The binder, an antibody Fv, covers a patch of helix, strand and loop on a clostridial NADH dehydrogenase, where hydrophobic side chains lie among exposed backbone groups.

Target: MDVLVCIGSSCHVRGSYEIMNNLKAMITEKDLDSQVQVKVAFCLGYCKAGVTIKVDEQLVTGVTKENLTEVFDEYVLKKVD

Starting design: VH: EVQLVESGGGLVQPGGSLRLSCAASGFTISDDIMHWVRQAPGKGLEWVASILPFLGFTSYADSVKGRFTISADTSKNTAYLQMNSLRAEDTAVYYCARSDVYYGDSITFAYWGQGTLVTVSS VL: DIQMTQSPSSLSASVGDRVTITCRASQSIYNALAWYQQKPGKAPKLLIYSASSLQSGVPSRFSGSRSGTDFTLTISSLQPEDFATYYCQQSYGETLTFGQGTKVEIK

Co-folded model of the target and the binder:
């Protein structure tokens, strides 16, 4: 499973860094390092209200530090099994 | 004023190595995406590699993967392209370029250097 | 990898003509497209970003548009300084790709 984190909006560069670090921490905490890889994408579109990520082929917009746990549970954790 | 100055181009034999430098001024490269873009004589533009130092992110065109390495020294405000196992088809003018990530839904080459010529010939 | 197919490869036009150049992406790239102008011996110059947004300092006769995966650069009234080669460039996903270029020549 690849999770791409968008860096295409300058307002989100530091937000993208925080999202990436928190994702990597959650992946390690759940022992998923061999199954889930966090990568960077130039653009994914829709970068207005938060960071856009792509979980395999599915776009998830409006990702923030505040909703990241819910995003991880719904889009990453549910699909790894 | 934003300026990018490439250096290190020259004549090199096939299989040889060369290191290009891109000295930046008027901005700090740590939070910006720096790129190398090349153009063979009489040909179109080809993206080569990108780096975003803040994230430790690099990306490469398939044509150069495993042979070229992009890097940055933020203390010198300089990006580099290490080119190994050079081939005749790597002959090109190599441009350094900067993206300002504040512009919309695309990554662009908004600032360009003058280019430095690399010639790979026996 | 995302391919950008640019057409035509060259065209001849007169001052005052309306010129249209097209790029087609091999998949959806949303608005992650830019247009560049390049004159011989010079570095490229950014014209359009985000498919349709005009870069600062670029004349308003240049415009960009998108329909699905088809992108168009239009010069509404060609000027003598517009004879150059034009490139599109995509930035969706993990890599960047240029189109092959369109040379605009004097008729």

All structures and binding effects described here are predicted by computation, and none has been measured. Binder residues carry H: (heavy chain) or L: (light chain), target residues have no prefix, and numbering is sequential along each chain. Each mutant is compared with the parent, the best design so far.

## Mutant 1

Problem: What do H:Ile33 to Phe, H:Ser106 to Thr and L:Tyr92 to Ser do?

Solution: The modelled interaction gets weaker, so the parent stays. L:Ser92 trades packing on Cys43 and Leu44 for a hydrogen bond to the Cys43 backbone, and H:Asp31 loses its salt bridge to Arg14. H:Phe33 reaches nothing new, so these losses probably go uncompensated.

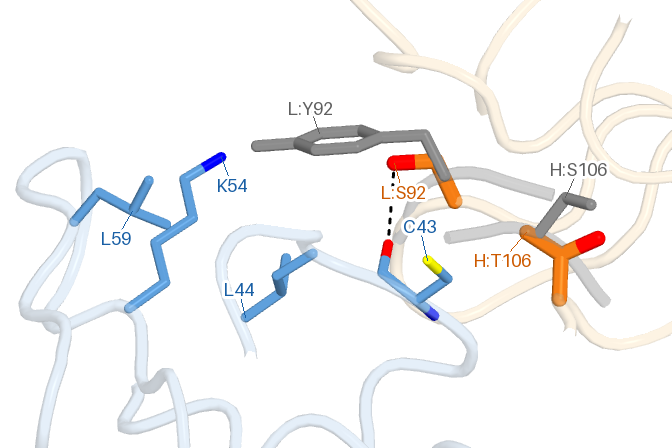
L:Tyr92 to Ser and H:Ser106 to Thr near Cys43 and Leu44, with old side chains gray, new ones orange and target residues blue. Throughout, dashed lines are the polar contacts of just the one model drawn; the description keeps to bonds found in a majority of the models.

## Mutant 2

Problem: How do H:Leu52 to Ile, H:Leu55 to Tyr and L:Gly93 to Ala fare?

Solution: They are predicted to destabilize the complex greatly. In the parent, the leucines contact Ile7 and Tyr17, and L:Gly93 forms backbone hydrogen bonds with Phe42 and Cys43. The mutant cannot be placed reliably, leaving the cause open.

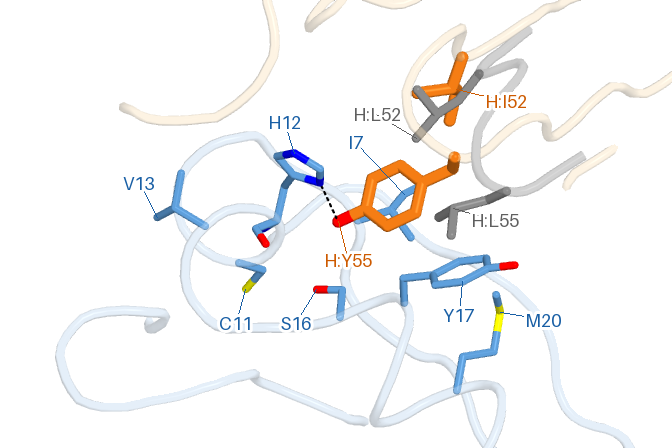
H:Leu55 to Tyr and H:Leu52 to Ile near Ile7 and Tyr17.

## Mutant 3

Problem: What follows from H:Leu55 to Tyr, H:Asp105 to Ser and L:Gly93 to Phe?

Solution: The modelled interaction gets much weaker. H:Tyr55 adds Met20 and Val40, H:Ser105 packs against Cys47, and L:Phe93 adds Leu4 while keeping its backbone bonds. Contacts with Val13 and Cys43 disappear elsewhere, but hardly explain so large a drop.

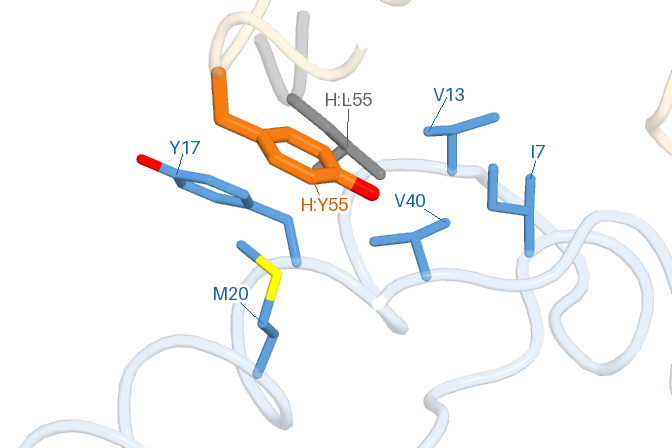
H:Leu55 to Tyr near Tyr17, Met20 and Val40.

## Mutant 4

Problem: What about H:Phe54 to Tyr, H:Ser59 to Arg and L:Ser91 to Asn?

Solution: This set is predicted to destabilize the complex. H:Tyr54 keeps Tyr17 but leaves Val13 and Arg14, while the other two keep their partners. H:Phe57 also loses Ile7, so reduced packing may be responsible.

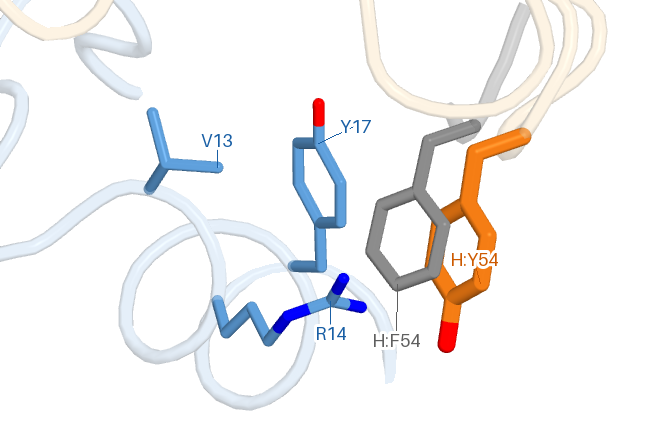
H:Phe54 to Tyr near Val13, Arg14 and Tyr17.

## Mutant 5

Problem: What happens with H:Val101 to Gln, H:Ile107 to Asn and L:Thr95 to Ile?

Solution: Strong destabilization is predicted, with no dependable structure. The parent's H:Ile107 lies against Gly8, Phe42 and Cys43. Polar asparagine may suit that spot poorly, though its effect is not isolated.

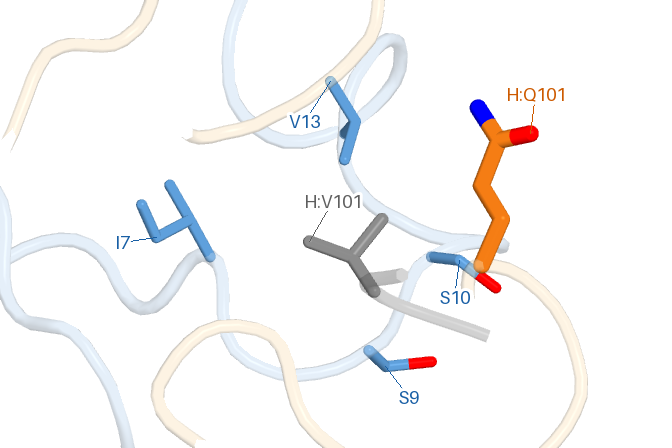
H:Val101 to Gln near Ile7 and Ser10, overlaid on the parent's pose.

## Mutant 6

Problem: How does the complex respond to H:Ser50 to Met, H:Ser106 to Tyr and L:Tyr92 to Glu?

Solution: The modelled interaction weakens sharply, and the binder's placement becomes uncertain. Methionine may crowd Phe42, which H:Ser50 touches, and glutamate brings a charge where a ring covers Cys43 and Leu44.

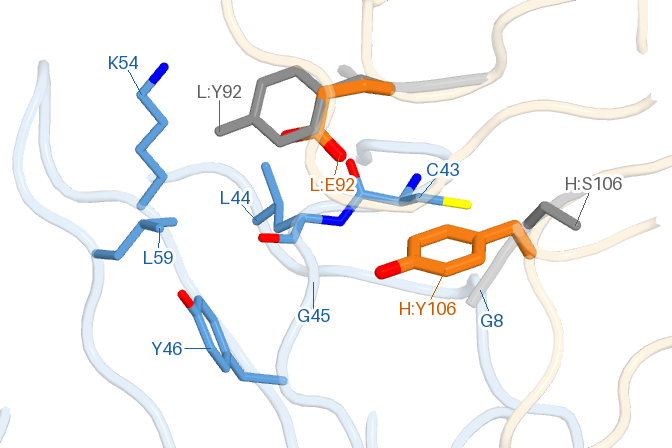
L:Tyr92 to Glu and H:Ser106 to Tyr near Cys43 and Leu44, overlaid on the parent's pose.

## Mutant 7

Problem: What comes of L:Ala32 to Arg, L:Thr95 to Met and L:Leu96 to Phe?

Solution: The complex is predicted to be far less stable. In the parent, L:Ala32 meets Cys43 and L:Leu96 meets Phe42. Larger side chains may not fit there, but no trustworthy structure is available to check.

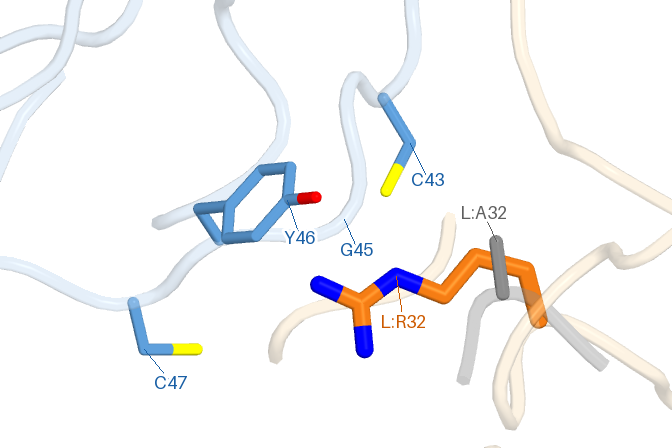
L:Ala32 to Arg near Cys43 and Tyr46.

## Mutant 8

Problem: What is the effect of H:Ser50 to Asn, H:Phe57 to Lys and L:Tyr92 to Ser?

Solution: The modelled interaction is much weaker, with no clear binding geometry. Two rings disappear, one from Ile7, Val40 and Phe42, the other from Cys43 and Leu44. Polar replacements plausibly cover these hydrophobic residues poorly.

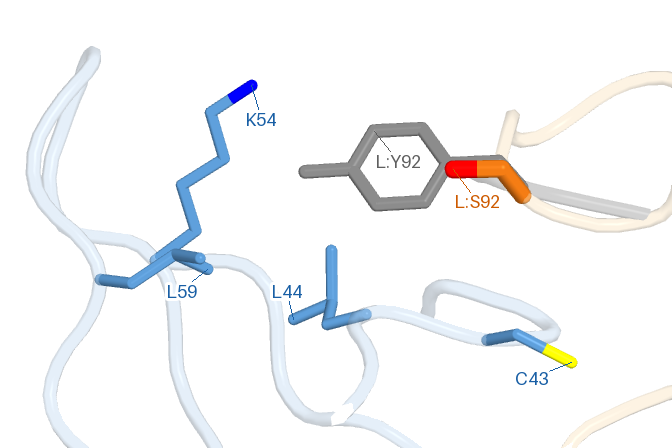
L:Tyr92 to Ser near Cys43 and Leu44, overlaid on the parent's pose.

## Mutant 9

Problem: Where do H:Phe54 to Ile, H:Phe57 to Leu and L:Leu96 to Asn lead?

Solution: They are predicted to destabilize the complex severely. H:Ile54 loses Val13 and Arg14, and H:Leu57 exchanges Ile7 and Phe42 for Met20. L:Asn96 still touches Phe42, but an amide is probably a poorer partner for that ring.

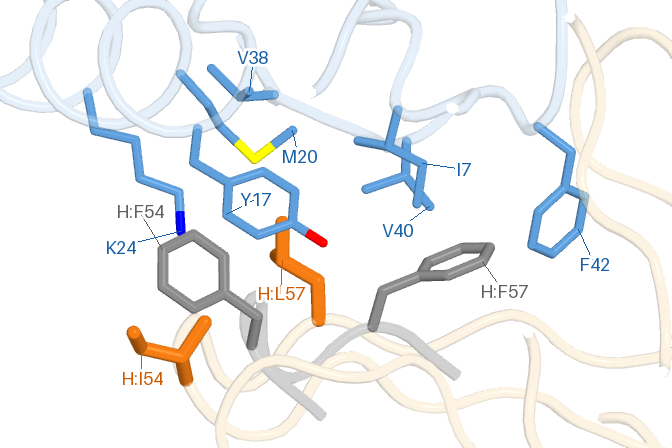
H:Phe57 to Leu and H:Phe54 to Ile near Tyr17, Met20 and Val40.

## Mutant 10

Problem: How do H:Tyr102 to Arg, H:Ile107 to Phe and L:Tyr30 to Lys perform?

Solution: The modelled interaction weakens. H:Arg102 lets go of Ser10, and L:Lys30 only grazes Tyr46, where tyrosine covers both it and Leu59. H:Phe107 swaps Cys43 for Ile7, apparently too little to compensate.

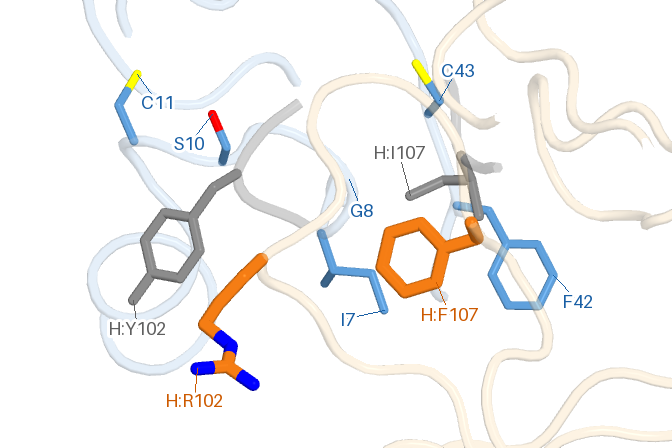
H:Ile107 to Phe and H:Tyr102 to Arg near Ile7, Ser10 and Phe42.

## Mutant 11

Problem: What results from H:His35 to Pro, H:Phe57 to Met and L:Gly93 to Pro?

Solution: A large destabilization is predicted, and no reliable arrangement emerges. Proline lacks a backbone NH, so it may disrupt the bonds L:Gly93 makes with Phe42 and Cys43. The other substitutions could also contribute.

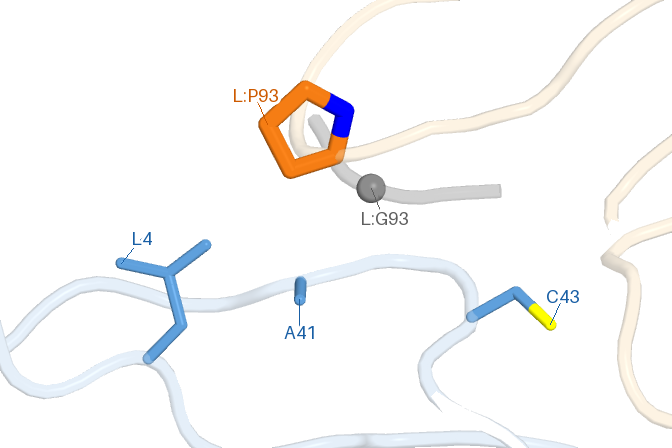
L:Gly93 to Pro near Leu4, Ala41 and Cys43.

## Mutant 12

Problem: What do H:Phe54 to Arg, H:Phe57 to Met and H:Ser59 to Asn do?

Solution: They are predicted to stabilize the complex, and this mutant becomes the parent. H:Met57 keeps Val40 and exchanges Ile7 and Phe42 for Met20 and Lys39. H:Asn59 retains Phe42 and adds a hydrogen bond to the Val40 backbone, while H:Leu52 gains Tyr17 and Val40. These gains seem to outweigh the costs: H:Arg54 holds only Tyr17, and the Arg14 salt bridge is gone.

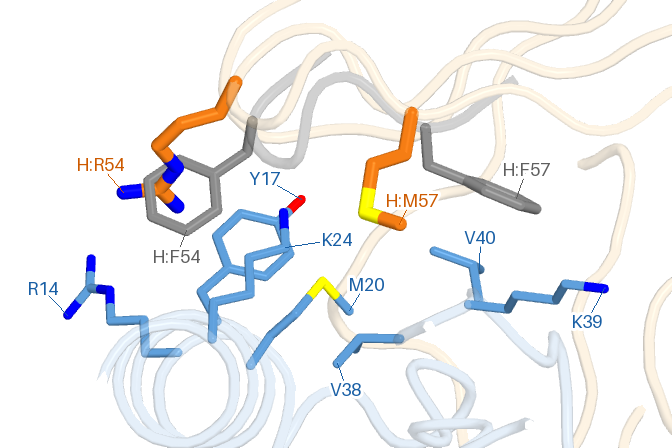
H:Phe57 to Met and H:Phe54 to Arg near Tyr17, Met20 and Val40.

## Mutant 13

Problem: What about H:Tyr103 to Lys, H:Gly104 to Ser and L:Tyr92 to Phe?

Solution: The modelled interaction gets stronger, and all three carry forward. H:Ser104 hydrogen-bonds to Ser9, which glycine only brushes, and new bonds join H:Asp105 to Ser9 and H:Tyr102 to His12. H:Lys103 stays peripheral and L:Phe92 keeps Cys43 and Leu44, so the gain may reflect a better-seated heavy-chain loop.

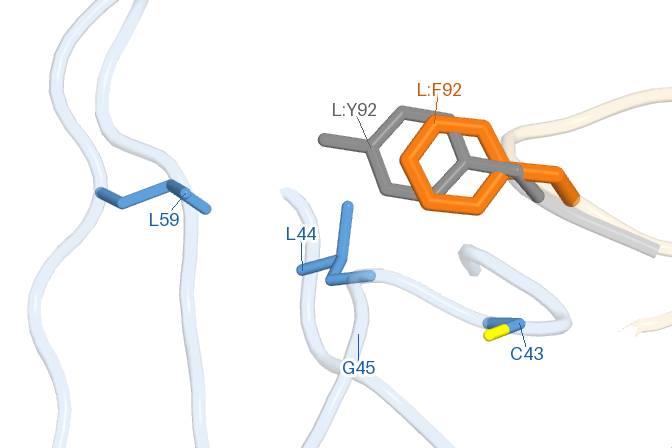
L:Tyr92 to Phe near Cys43 and Leu44.

## Mutant 14

Problem: What follows from H:Met57 to Phe, H:Lys103 to Tyr and L:Phe92 to Tyr?

Solution: These reversions are predicted to destabilize the complex. H:Phe57 contacts Val38 instead of Lys39, and the bonds from H:Tyr102 to His12 and the H:Asp105 backbone to Ser9 vanish. H:Ser104 remains, so it apparently cannot secure that network alone.

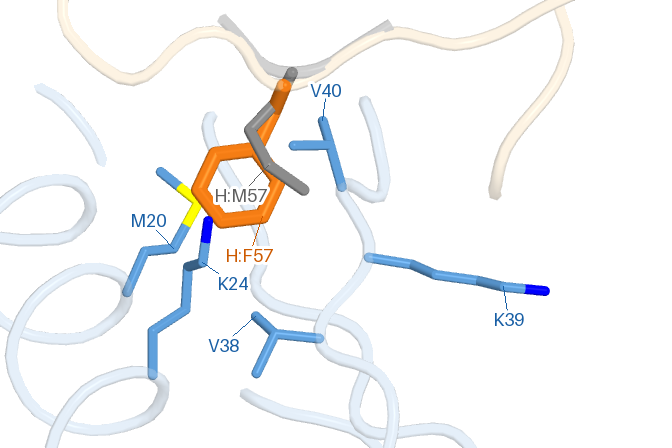
H:Met57 to Phe near Met20, Val38 and Lys39.

## Mutant 15

Problem: How do H:Val101 to Ile, H:Asp105 to His and L:Gly93 to Val fare?

Solution: The modelled interaction gets far weaker, and its geometry is unresolved. Histidine may break the hydrogen bonds H:Asp105 makes with Ser9 and Ser10, while branched valine may strain the backbone pairing with Phe42 and Cys43.

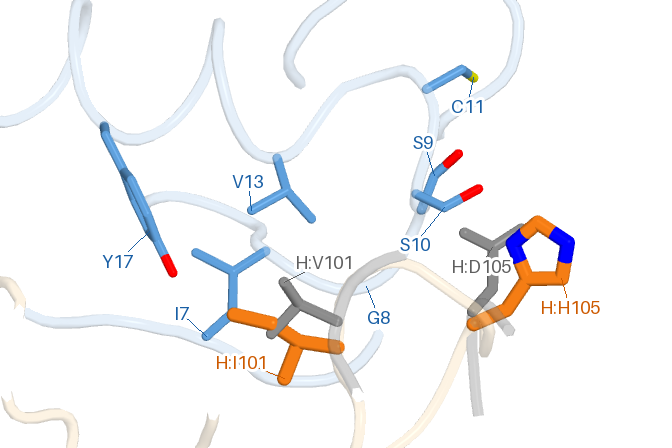
H:Asp105 to His and H:Val101 to Ile near Ser9 and Ser10.

## Mutant 16

Problem: What happens with H:Arg54 to Phe, H:Met57 to Phe and H:Asn59 to Ser?

Solution: Undoing mutant 12 is predicted to destabilize the complex greatly. The Arg14 salt bridge returns, but H:Ser59 lacks the Val40 backbone bond and H:Phe57 leaves Met20, Lys24 and Lys39. That region appears to matter more than the salt bridge.

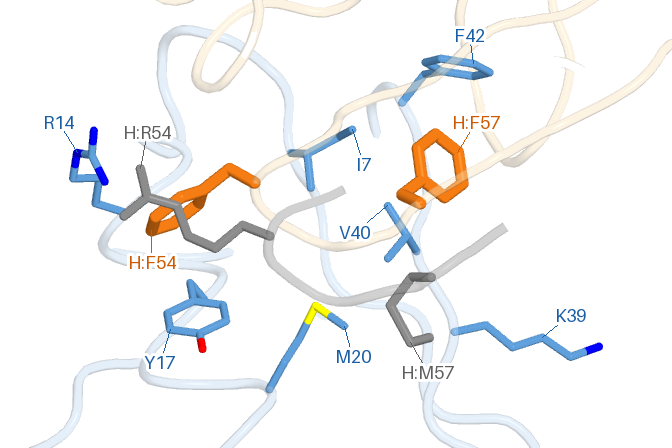
H:Met57 to Phe and H:Arg54 to Phe near Arg14, Met20 and Val40.

## Mutant 17

Problem: What comes of H:Leu55 to His, H:Met57 to Tyr and H:Lys103 to Tyr?

Solution: A weaker modelled interaction results. H:His55 loses Met20, H:Tyr57 trades Lys24 and Lys39 for Val38, and H:Arg54 leaves Tyr17. Leucine and methionine may fit this helix face better than polar rings.

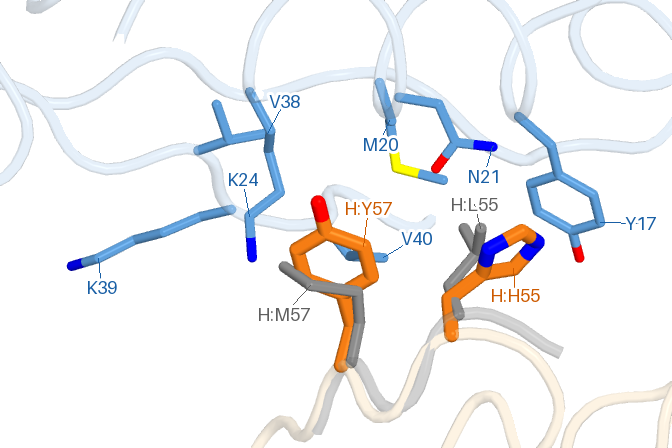
H:Met57 to Tyr and H:Leu55 to His near Tyr17, Met20 and Lys24.

## Mutant 18

Problem: What is the effect of H:Asp32 to Ser, H:Val101 to Gln and L:Leu96 to Met?

Solution: They are predicted to stabilize the complex and are kept. Where valine rests against His12, H:Gln101 hydrogen-bonds to Tyr17 and the Ile7 backbone. H:Ser32 makes no lasting contact and L:Met96 stays on Phe42, so the new bonds are a plausible, though not isolated, cause. The same glutamine appears in mutant 5, a reminder that accompanying substitutions and the parent matter.

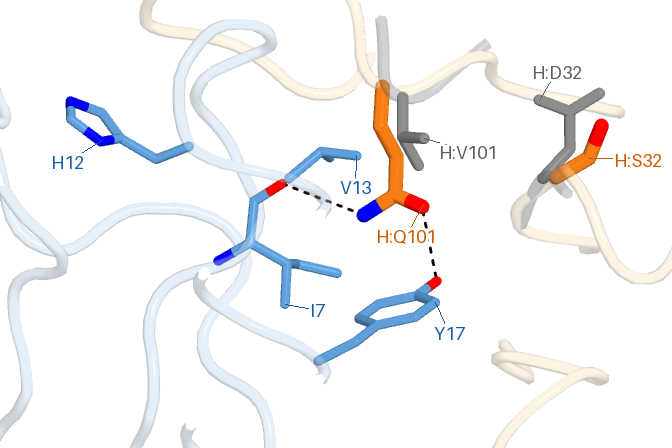
H:Val101 to Gln and H:Asp32 to Ser near Ile7, His12 and Tyr17.

## What the predictions favor

Mutant 18 is the best design overall. It also carries the substitutions of mutants 12 and 13, and its modelled interaction is far stronger than the starting design's.

Final design: VH: EVQLVESGGGLVQPGGSLRLSCAASGFTISDSIMHWVRQAPGKGLEWVASILPRLGMTNYADSVKGRFTISADTSKNTAYLQMNSLRAEDTAVYYCARSDQYKSDSITFAYWGQGTLVTVSS VL: DIQMTQSPSSLSASVGDRVTITCRASQSIYNALAWYQQKPGKAPKLLIYSASSLQSGVPSRFSGSRSGTDFTLTISSLQPEDFATYYCQQSFGETMTFGQGTKVEIK

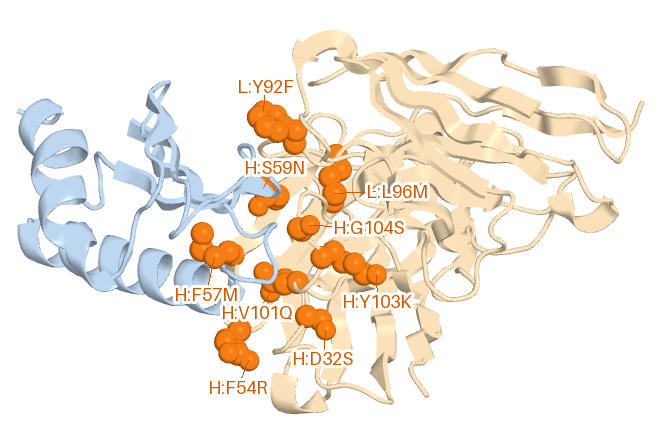
The final complex, with the target pale blue, the binder pale orange and substituted side chains as orange spheres.

The predictions favor a largely hydrophobic enclosure for Phe42, built from H:Trp47, H:Ile107, L:Met96 and small H:Ser50. Beside it, they favor an aromatic residue at L:92 over Cys43 and Leu44, flanked by backbone hydrogen bonds from L:Ser91 and L:Gly93.

Across Tyr17, Met20 and Val40, the preferred side chains are adaptable and nonpolar: H:Leu52, H:Leu55 and H:Met57. Amides at H:59 and H:101 reach exposed target backbone. The Ser9 bonds are less certain, since they are not among the final design's main contacts.

The predictions argue against replacing L:Gly93, crowding H:Ser50 or L:Ala32, and putting polar, nonaromatic residues at H:107, L:92 or L:96. Each caution rests on substitutions made in groups, so it remains an inference.